# Designing a minibinder for a Nitrospira BON domain protein

The target is a BON domain-containing protein from Nitrospira, possibly represented here by a single domain. Its site is mostly helical and mixes charged with nonpolar side chains.

Target sequence: MNHFSSYSFSDGWHHIPALLIMALVFTSFGCGSPLGHDAEVSDRNEYIAGRVKVALMQEGLDAAPINIIVRNGVVTLGGFVEKGPQRQTAEKAASNVPGVDSVINDIQVK

Starting minibinder, 72 residues: SSEDPEEAARRRRRMIRQLTRVMIQILREVDRAMRRARAAGDPAREQRLIRAMNRAYRAFDRILEMIYRASQ

Here is the predicted structure of the unmutated complex.
Amino acid sequence: MNHFSSYSFSDGWHHIPALLIMALVFTSFGCGSPLGHDAEVSDRNEYIAGRVKVALMQEGLDAAPINIIVRNGVVTLGGFVEKGPQRQTAEKAASNVPGVDSVINDIQVK
Amino acid sequence: SSEDPEEAARRRRRMIRQLTRVMIQILREVDRAMRRARAAGDPAREQRLIRAMNRAYRAFDRILEMIYRASQ
């Protein structure tokens, strides 16, 4: 068996993601934060930022050099892209994420 | 053996695309569970799902970083 670049990384993985979700849910030790409301707001902002990052990756953007800060439904995009149109793509993708009210686009073009 | 930089970039993009597909699949399952938690009026379960997903985002970020570093 020489290099099976076609042995699909995804063939046996469809059930594994669902099981990983269930395991993550069950292994989540949600001990209450001393500032539960502030922790919940921080957690929700991180969740939205993560959704924005996935949306950028789904559009084929290199999101690693893009900083994503979320506060009160406002997403601030910073960092760098290679080409000017990528700034607009990032803004549009972020604006389509549920929970995003507005986008501040501070991305620079390298 | 020398590798064409553009070929290396294509391989990196394929790896990132595959990883992103896995993350999107996980997100779909979590979104479904989140809607059920909201419909049931269960904000504690909703918060547990958010925290679990945030751990998944952090793992996703670490894997992305490794892929980018390996292709430098």

Two binder helices meet the target, chiefly along the stretch from target Glu40 to Gln58. Every structure and binding effect described here is computed, not measured. Each candidate makes swaps in the incumbent, the best design so far, and is compared with it.

## Tyr57Asp + Leu64Met

What happens when helix 2 takes an aspartate and a methionine?

Prediction: Computed binding goes down sharply, and the starting design stays. Binder Tyr57 lies against target Tyr47, Gly50 and Arg51, hydrogen-bonding to that arginine's backbone. Aspartate trades all this for a salt bridge with target Lys53. Binder Met64 loses the leucine's contact with target Met57, and the pose shifts.

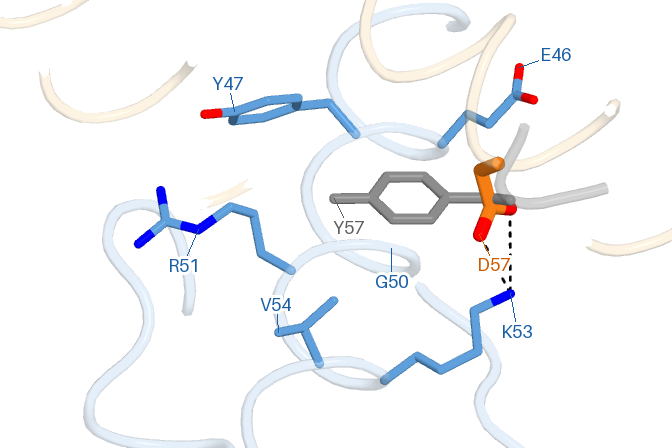
Tyr57Asp, with the old side chain gray, the new one orange, and target residues including Tyr47, Arg51 and Lys53 blue. Only one of the repeated predictions is pictured each time, with dashes for its possible hydrogen bonds; the text counts only contacts that most of the models share.

## Ala52Thr + Tyr57Arg

How do threonine and arginine fare on helix 2?

Prediction: This candidate comes out far behind and is dropped. The binder adopts a different pose, with its position 52 moving from target Val25 to Trp13. Binder Arg57 meets target Val54, Ala55 and Gln58, abandoning the tyrosine's partners.

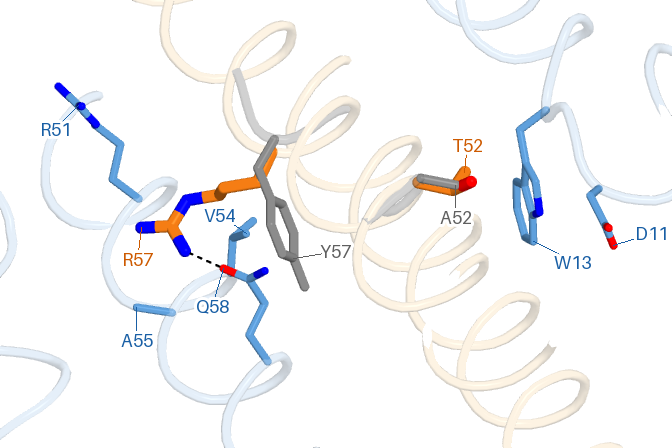
Tyr57Arg + Ala52Thr with target Trp13, Val54 and Gln58, the old binder overlaid on the new pose.

## Ile16Thr + Met23Val

What do two smaller side chains do on helix 1?

Prediction: The modelled interaction gets stronger, and both swaps are kept. Binder Ile16 only grazes target Met57, whereas threonine rests against target Asp62, plausibly a better neighbour for a polar group. Binder position 23 brushes target Val54 before and after. Neither swap's contribution is isolated.

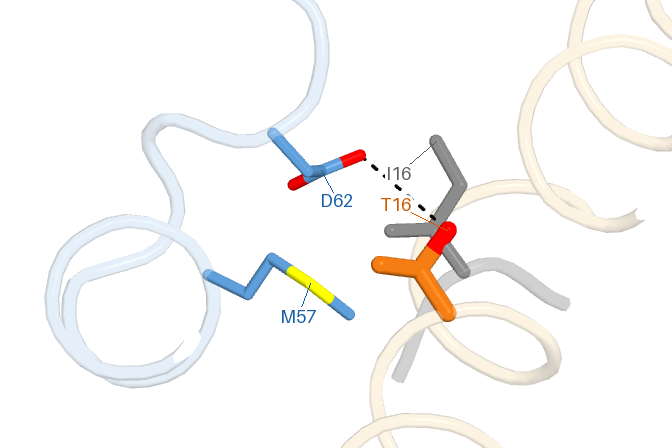
Ile16Thr with target Met57 and Asp62.

## Ile24Ala + Gln47Met

What follows from trimming one side chain and making another nonpolar?

Prediction: Computed binding goes up, making this the incumbent. Binder Gln47 touches target Glu40 and hydrogen-bonds to target Asp43; methionine lies along both and target Arg44. Alanine largely gives up the isoleucine's packing with target Val54 and Gln58, while binder Val22 gains target Pro17 and binder Leu27 gains target Tyr47. The redistributed packing may explain the advantage.

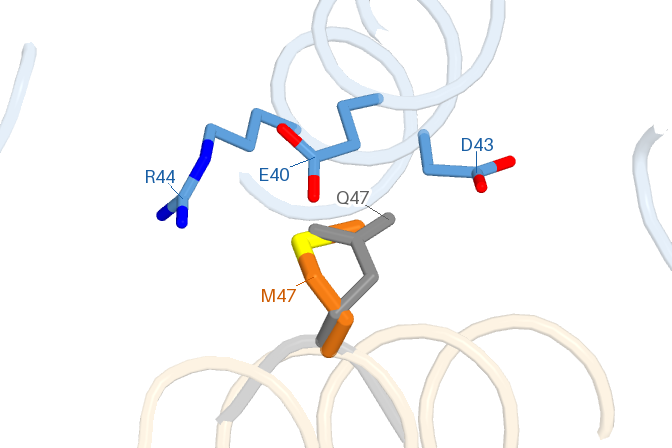
Gln47Met with target Glu40, Asp43 and Arg44, the old binder overlaid on the new pose.

## Arg12Glu + Tyr57Trp

How does a charge reversal combine with a larger ring?

Prediction: The modelled interaction gets weaker, so the incumbent stays. Binder position 12 loses its salt bridge with target Asp62. Tryptophan still covers target Gly50 and Arg51 and reaches Val54, but lacks the tyrosine's backbone hydrogen bond and its contact with target Tyr47.

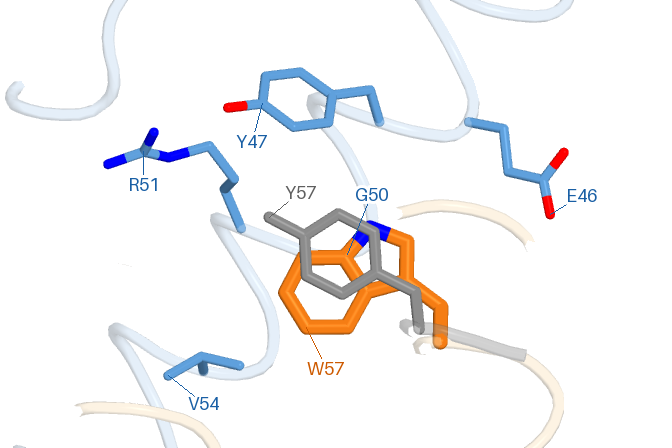
Tyr57Trp with target Tyr47, Gly50, Arg51 and Val54.

## Arg12Leu + Ile50Tyr

What if leucine replaces the arginine and position 50 turns aromatic?

Prediction: The predicted effect is strongly negative, and neither swap is kept. The bridge to target Asp62 disappears again. Binder Ile50 fits against target Asp43, Arg44 and Tyr47, but tyrosine retains only the last, suggesting that its ring fits this spot poorly. Binder Glu46 and Met47 also lose target Arg44.

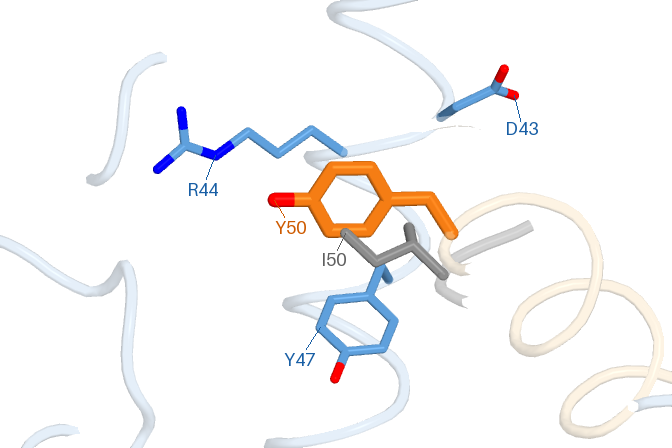
Ile50Tyr with target Asp43, Arg44 and Tyr47.

## Ala56His + Tyr57Ile

How do histidine and isoleucine fare side by side?

Prediction: The pair comes out behind and is discarded. The pose shifts, and isoleucine keeps only target Gly50 among the tyrosine's partners, probably for want of reach and a hydroxyl. Histidine skims target Leu24, where alanine has no lasting contact.

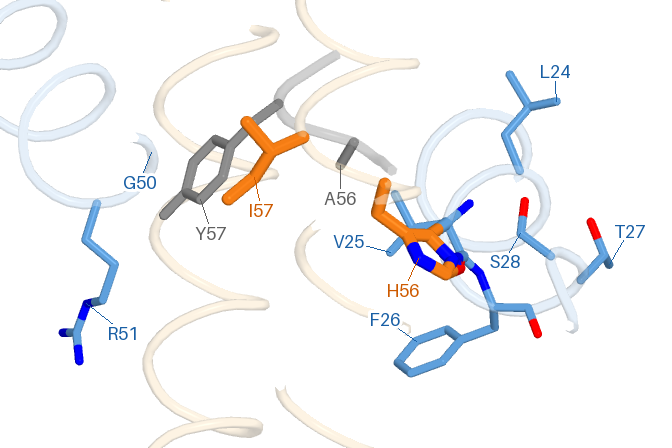
Tyr57Ile + Ala56His with target Leu24, Gly50 and Arg51.

## Thr20Tyr + Tyr57Arg

What happens when helix 1 gains a tyrosine and helix 2 trades one for arginine?

Prediction: Computed binding falls steeply, leaving the incumbent in place. Binder Tyr20 adds target Val54 to the threonine's contacts with target Met57 and Gln58. Binder Arg57 bridges to target Glu46 and keeps target Gly50, but loses target Tyr47 and Arg51. The pose shifts, and the new contacts apparently cannot compensate.

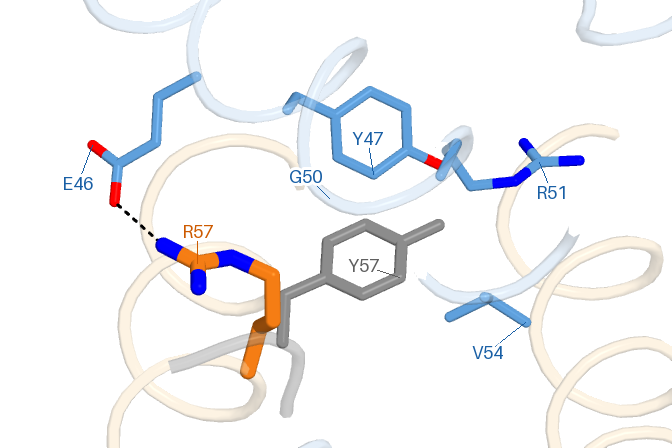
Tyr57Arg with target Glu46, Tyr47, Gly50 and Arg51.

## Glu46Tyr + Phe60Tyr

What do two more tyrosines do on helix 2?

Prediction: Computed binding is about level, and the incumbent remains. Binder position 46 exchanges its salt bridge with target Arg44 for a glancing touch, so that bridge seems dispensable. The ring at binder position 60 moves from target Met57 to Val54, another nonpolar partner.

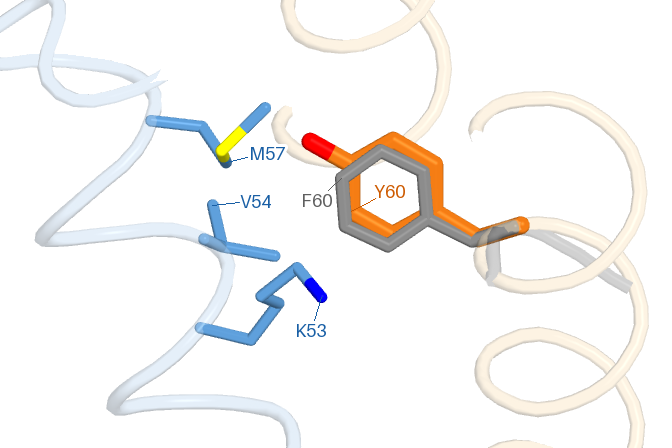
Phe60Tyr with target Lys53, Val54 and Met57, the old binder overlaid on the new pose.

## Met47Gln + Asp61Asn

What comes of restoring glutamine while neutralizing an aspartate?

Prediction: The modelled interaction hardly changes, and the swaps are not carried forward. Glutamine keeps only target Glu40 among the methionine's partners. Asparagine still touches target Lys53, without the salt bridge. Unless the effects cancel, neither binder Met47 nor that bridge is essential.

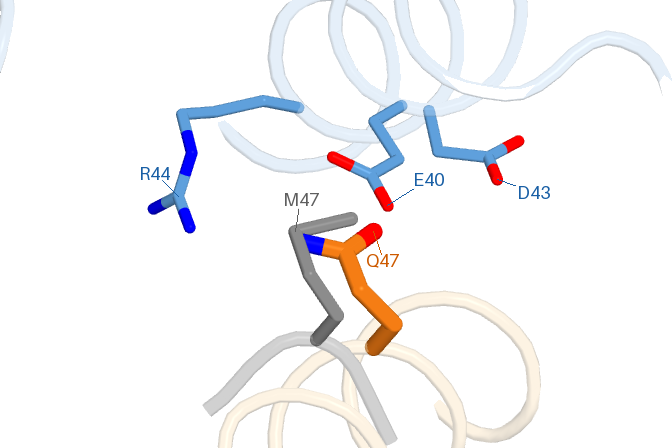
Met47Gln with target Glu40, Asp43 and Arg44.

## Ala56Ser + Ala59Ile

How does the design respond when two alanines grow?

Prediction: The predicted effect is roughly neutral, so the alanines stay. Neither binder position holds a lasting target contact before or after, which may explain the tolerance.

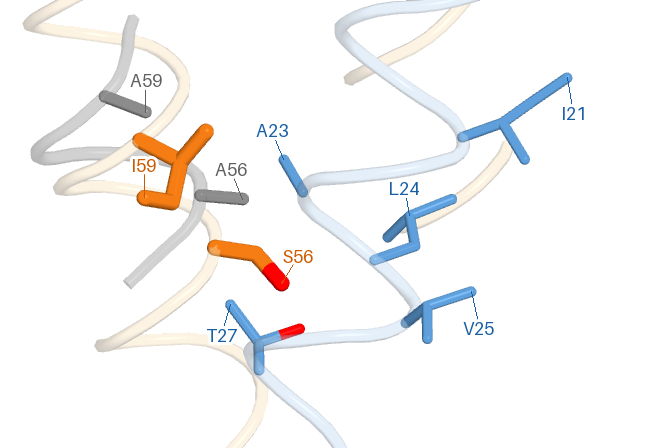
Ala56Ser + Ala59Ile with target Ile21, Leu24 and Val25.

## Leu19Gln + Asp61Lys

What if position 19 turns polar and position 61 positive?

Prediction: The candidate lands far behind and is dropped. Binder position 19 has no persistent target contact either way. Lysine loses the aspartate's bridge to target Lys53, and the pose shifts. Since asparagine is tolerated here, charge repulsion or an indirect effect of binder Gln19 seems a likelier cause than the missing bridge alone.

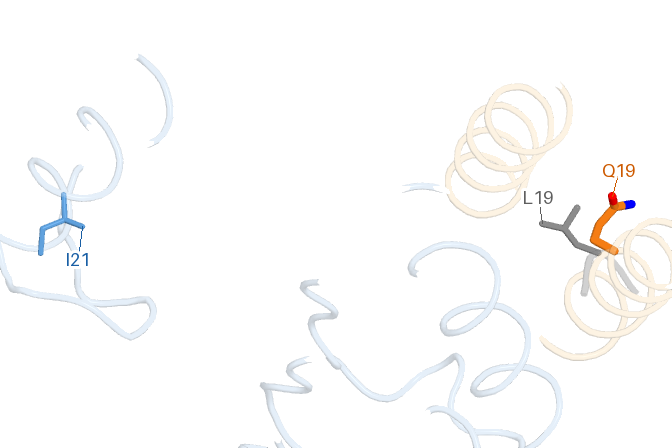
Leu19Gln with target Ile21.

## Val22Met + Glu46Gln

What do a longer nonpolar side chain and a neutral amide bring?

Prediction: The result is close to a tie, and the incumbent holds. Binder position 22 switches from target Pro17 to Trp13. Binder Gln46 loses the bridge to target Arg44, again with no evident cost.

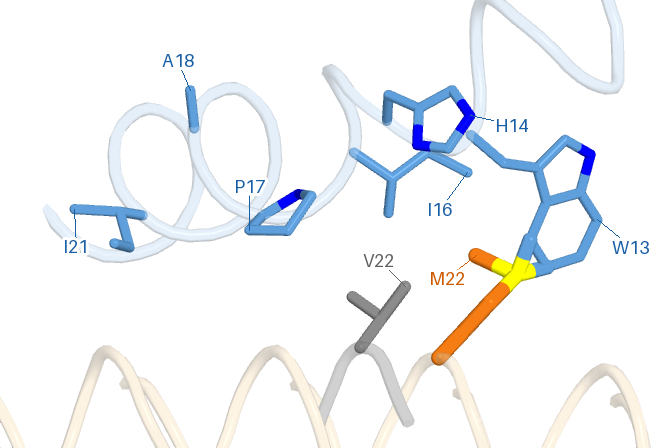
Val22Met with target Trp13 and Pro17.

## Val22Leu + Val30Leu

What happens when two valines each gain a carbon?

Prediction: The modelled interaction gets much weaker, so both valines stay. Binder Leu22 still meets target Pro17, while binder Leu30 loses a faint touch on target Tyr47. These local changes do not explain so large a drop. Elsewhere, binder Tyr57 loses its hydrogen bond to the target backbone and binder Met47 loses target Arg44, hinting at an indirect disturbance.

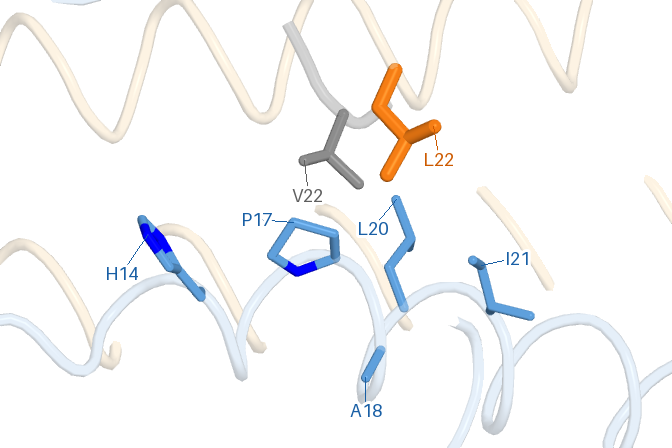
Val22Leu with target Pro17, Leu20 and Ile21.

## Ala24Pro + Glu29Lys

How does helix 1 respond to proline and lysine?

Prediction: Computed binding goes down a long way, and the pair is discarded. Proline retains only the alanine's light touch on target Gln58, and binder position 29 has no stable target partner either way. The pose shifts, separating binder Thr16, Thr20 and Val22 from target Asp62, Gln58 and Pro17, respectively. Proline lacks a backbone hydrogen-bond donor and may distort the helix.

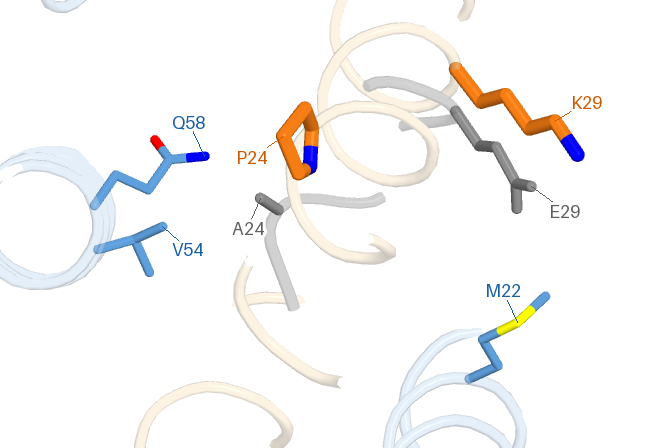
Ala24Pro + Glu29Lys with target Met22, Val54 and Gln58.

## Arg51Glu + Tyr57His

What results from a reversed charge and a smaller ring on helix 2?

Prediction: The predicted effect is negative, and the incumbent stands. Binder Arg51 forms a salt bridge with target Asp43, whereas glutamate puts a like charge beside it. Histidine keeps only target Gly50 among the tyrosine's partners. Either change could contribute.

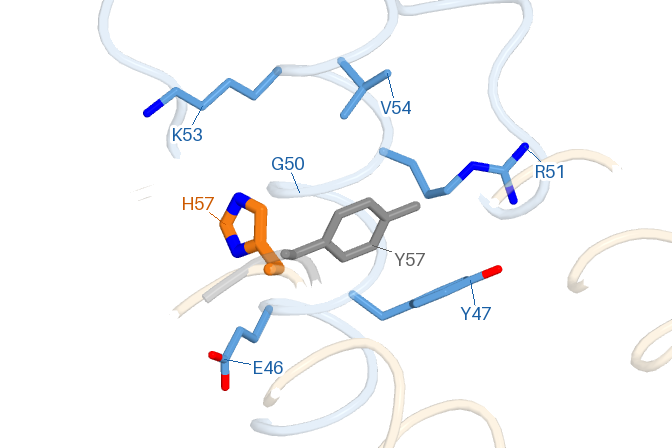
Tyr57His with target Tyr47, Gly50 and Arg51.

## Ile16Thr + Met23Val + Ile24Ala + Gln47Met

The best design overall carries these four swaps and comes out far ahead of the start in the prediction, with a confidently modelled interface.

Final sequence: SSEDPEEAARRRRRMTRQLTRVVAQILREVDRAMRRARAAGDPAREMRLIRAMNRAYRAFDRILEMIYRASQ

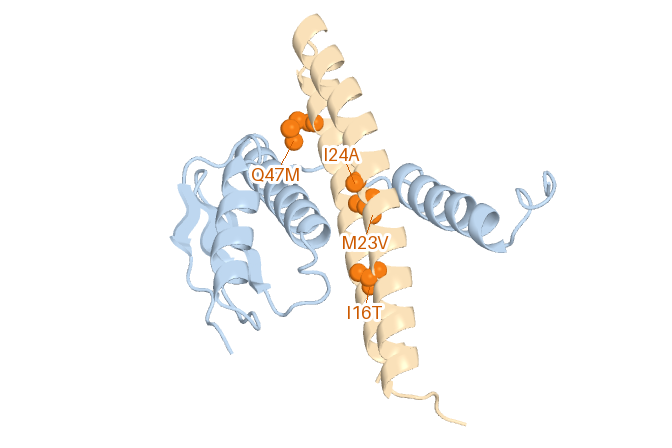
The final complex, with the target pale blue, the binder pale orange, and side chains that differ from the start as orange spheres.

## What this target wants from a binder

On helix 2, the predictions favor binder Tyr57, which spans target Tyr47, Gly50 and Arg51 and hydrogen-bonds to the target backbone. Every candidate replacing it falls behind, though each carries a second swap. Binder Ile50, Met53 and Asn54 also gather around target Tyr47, while nonpolar binder Phe60 and Leu64 cover target Met57. On helix 1, the favored design has compact side chains at positions 16, 23 and 24.

The predictions also favor complementary charges: binder Arg12 with target Asp62, and binder Arg51 with target Asp43. Binder Asp31 pairs with target Arg51 but is untested. Binder positions 46, 47 and 61 appear more forgiving, each accepting a neutral amide.

The paired swaps argue against like charges facing target Asp43, Lys53 or Asp62, tyrosine at binder position 50, leucines at binder positions 22 and 30 together, and proline within helix 1.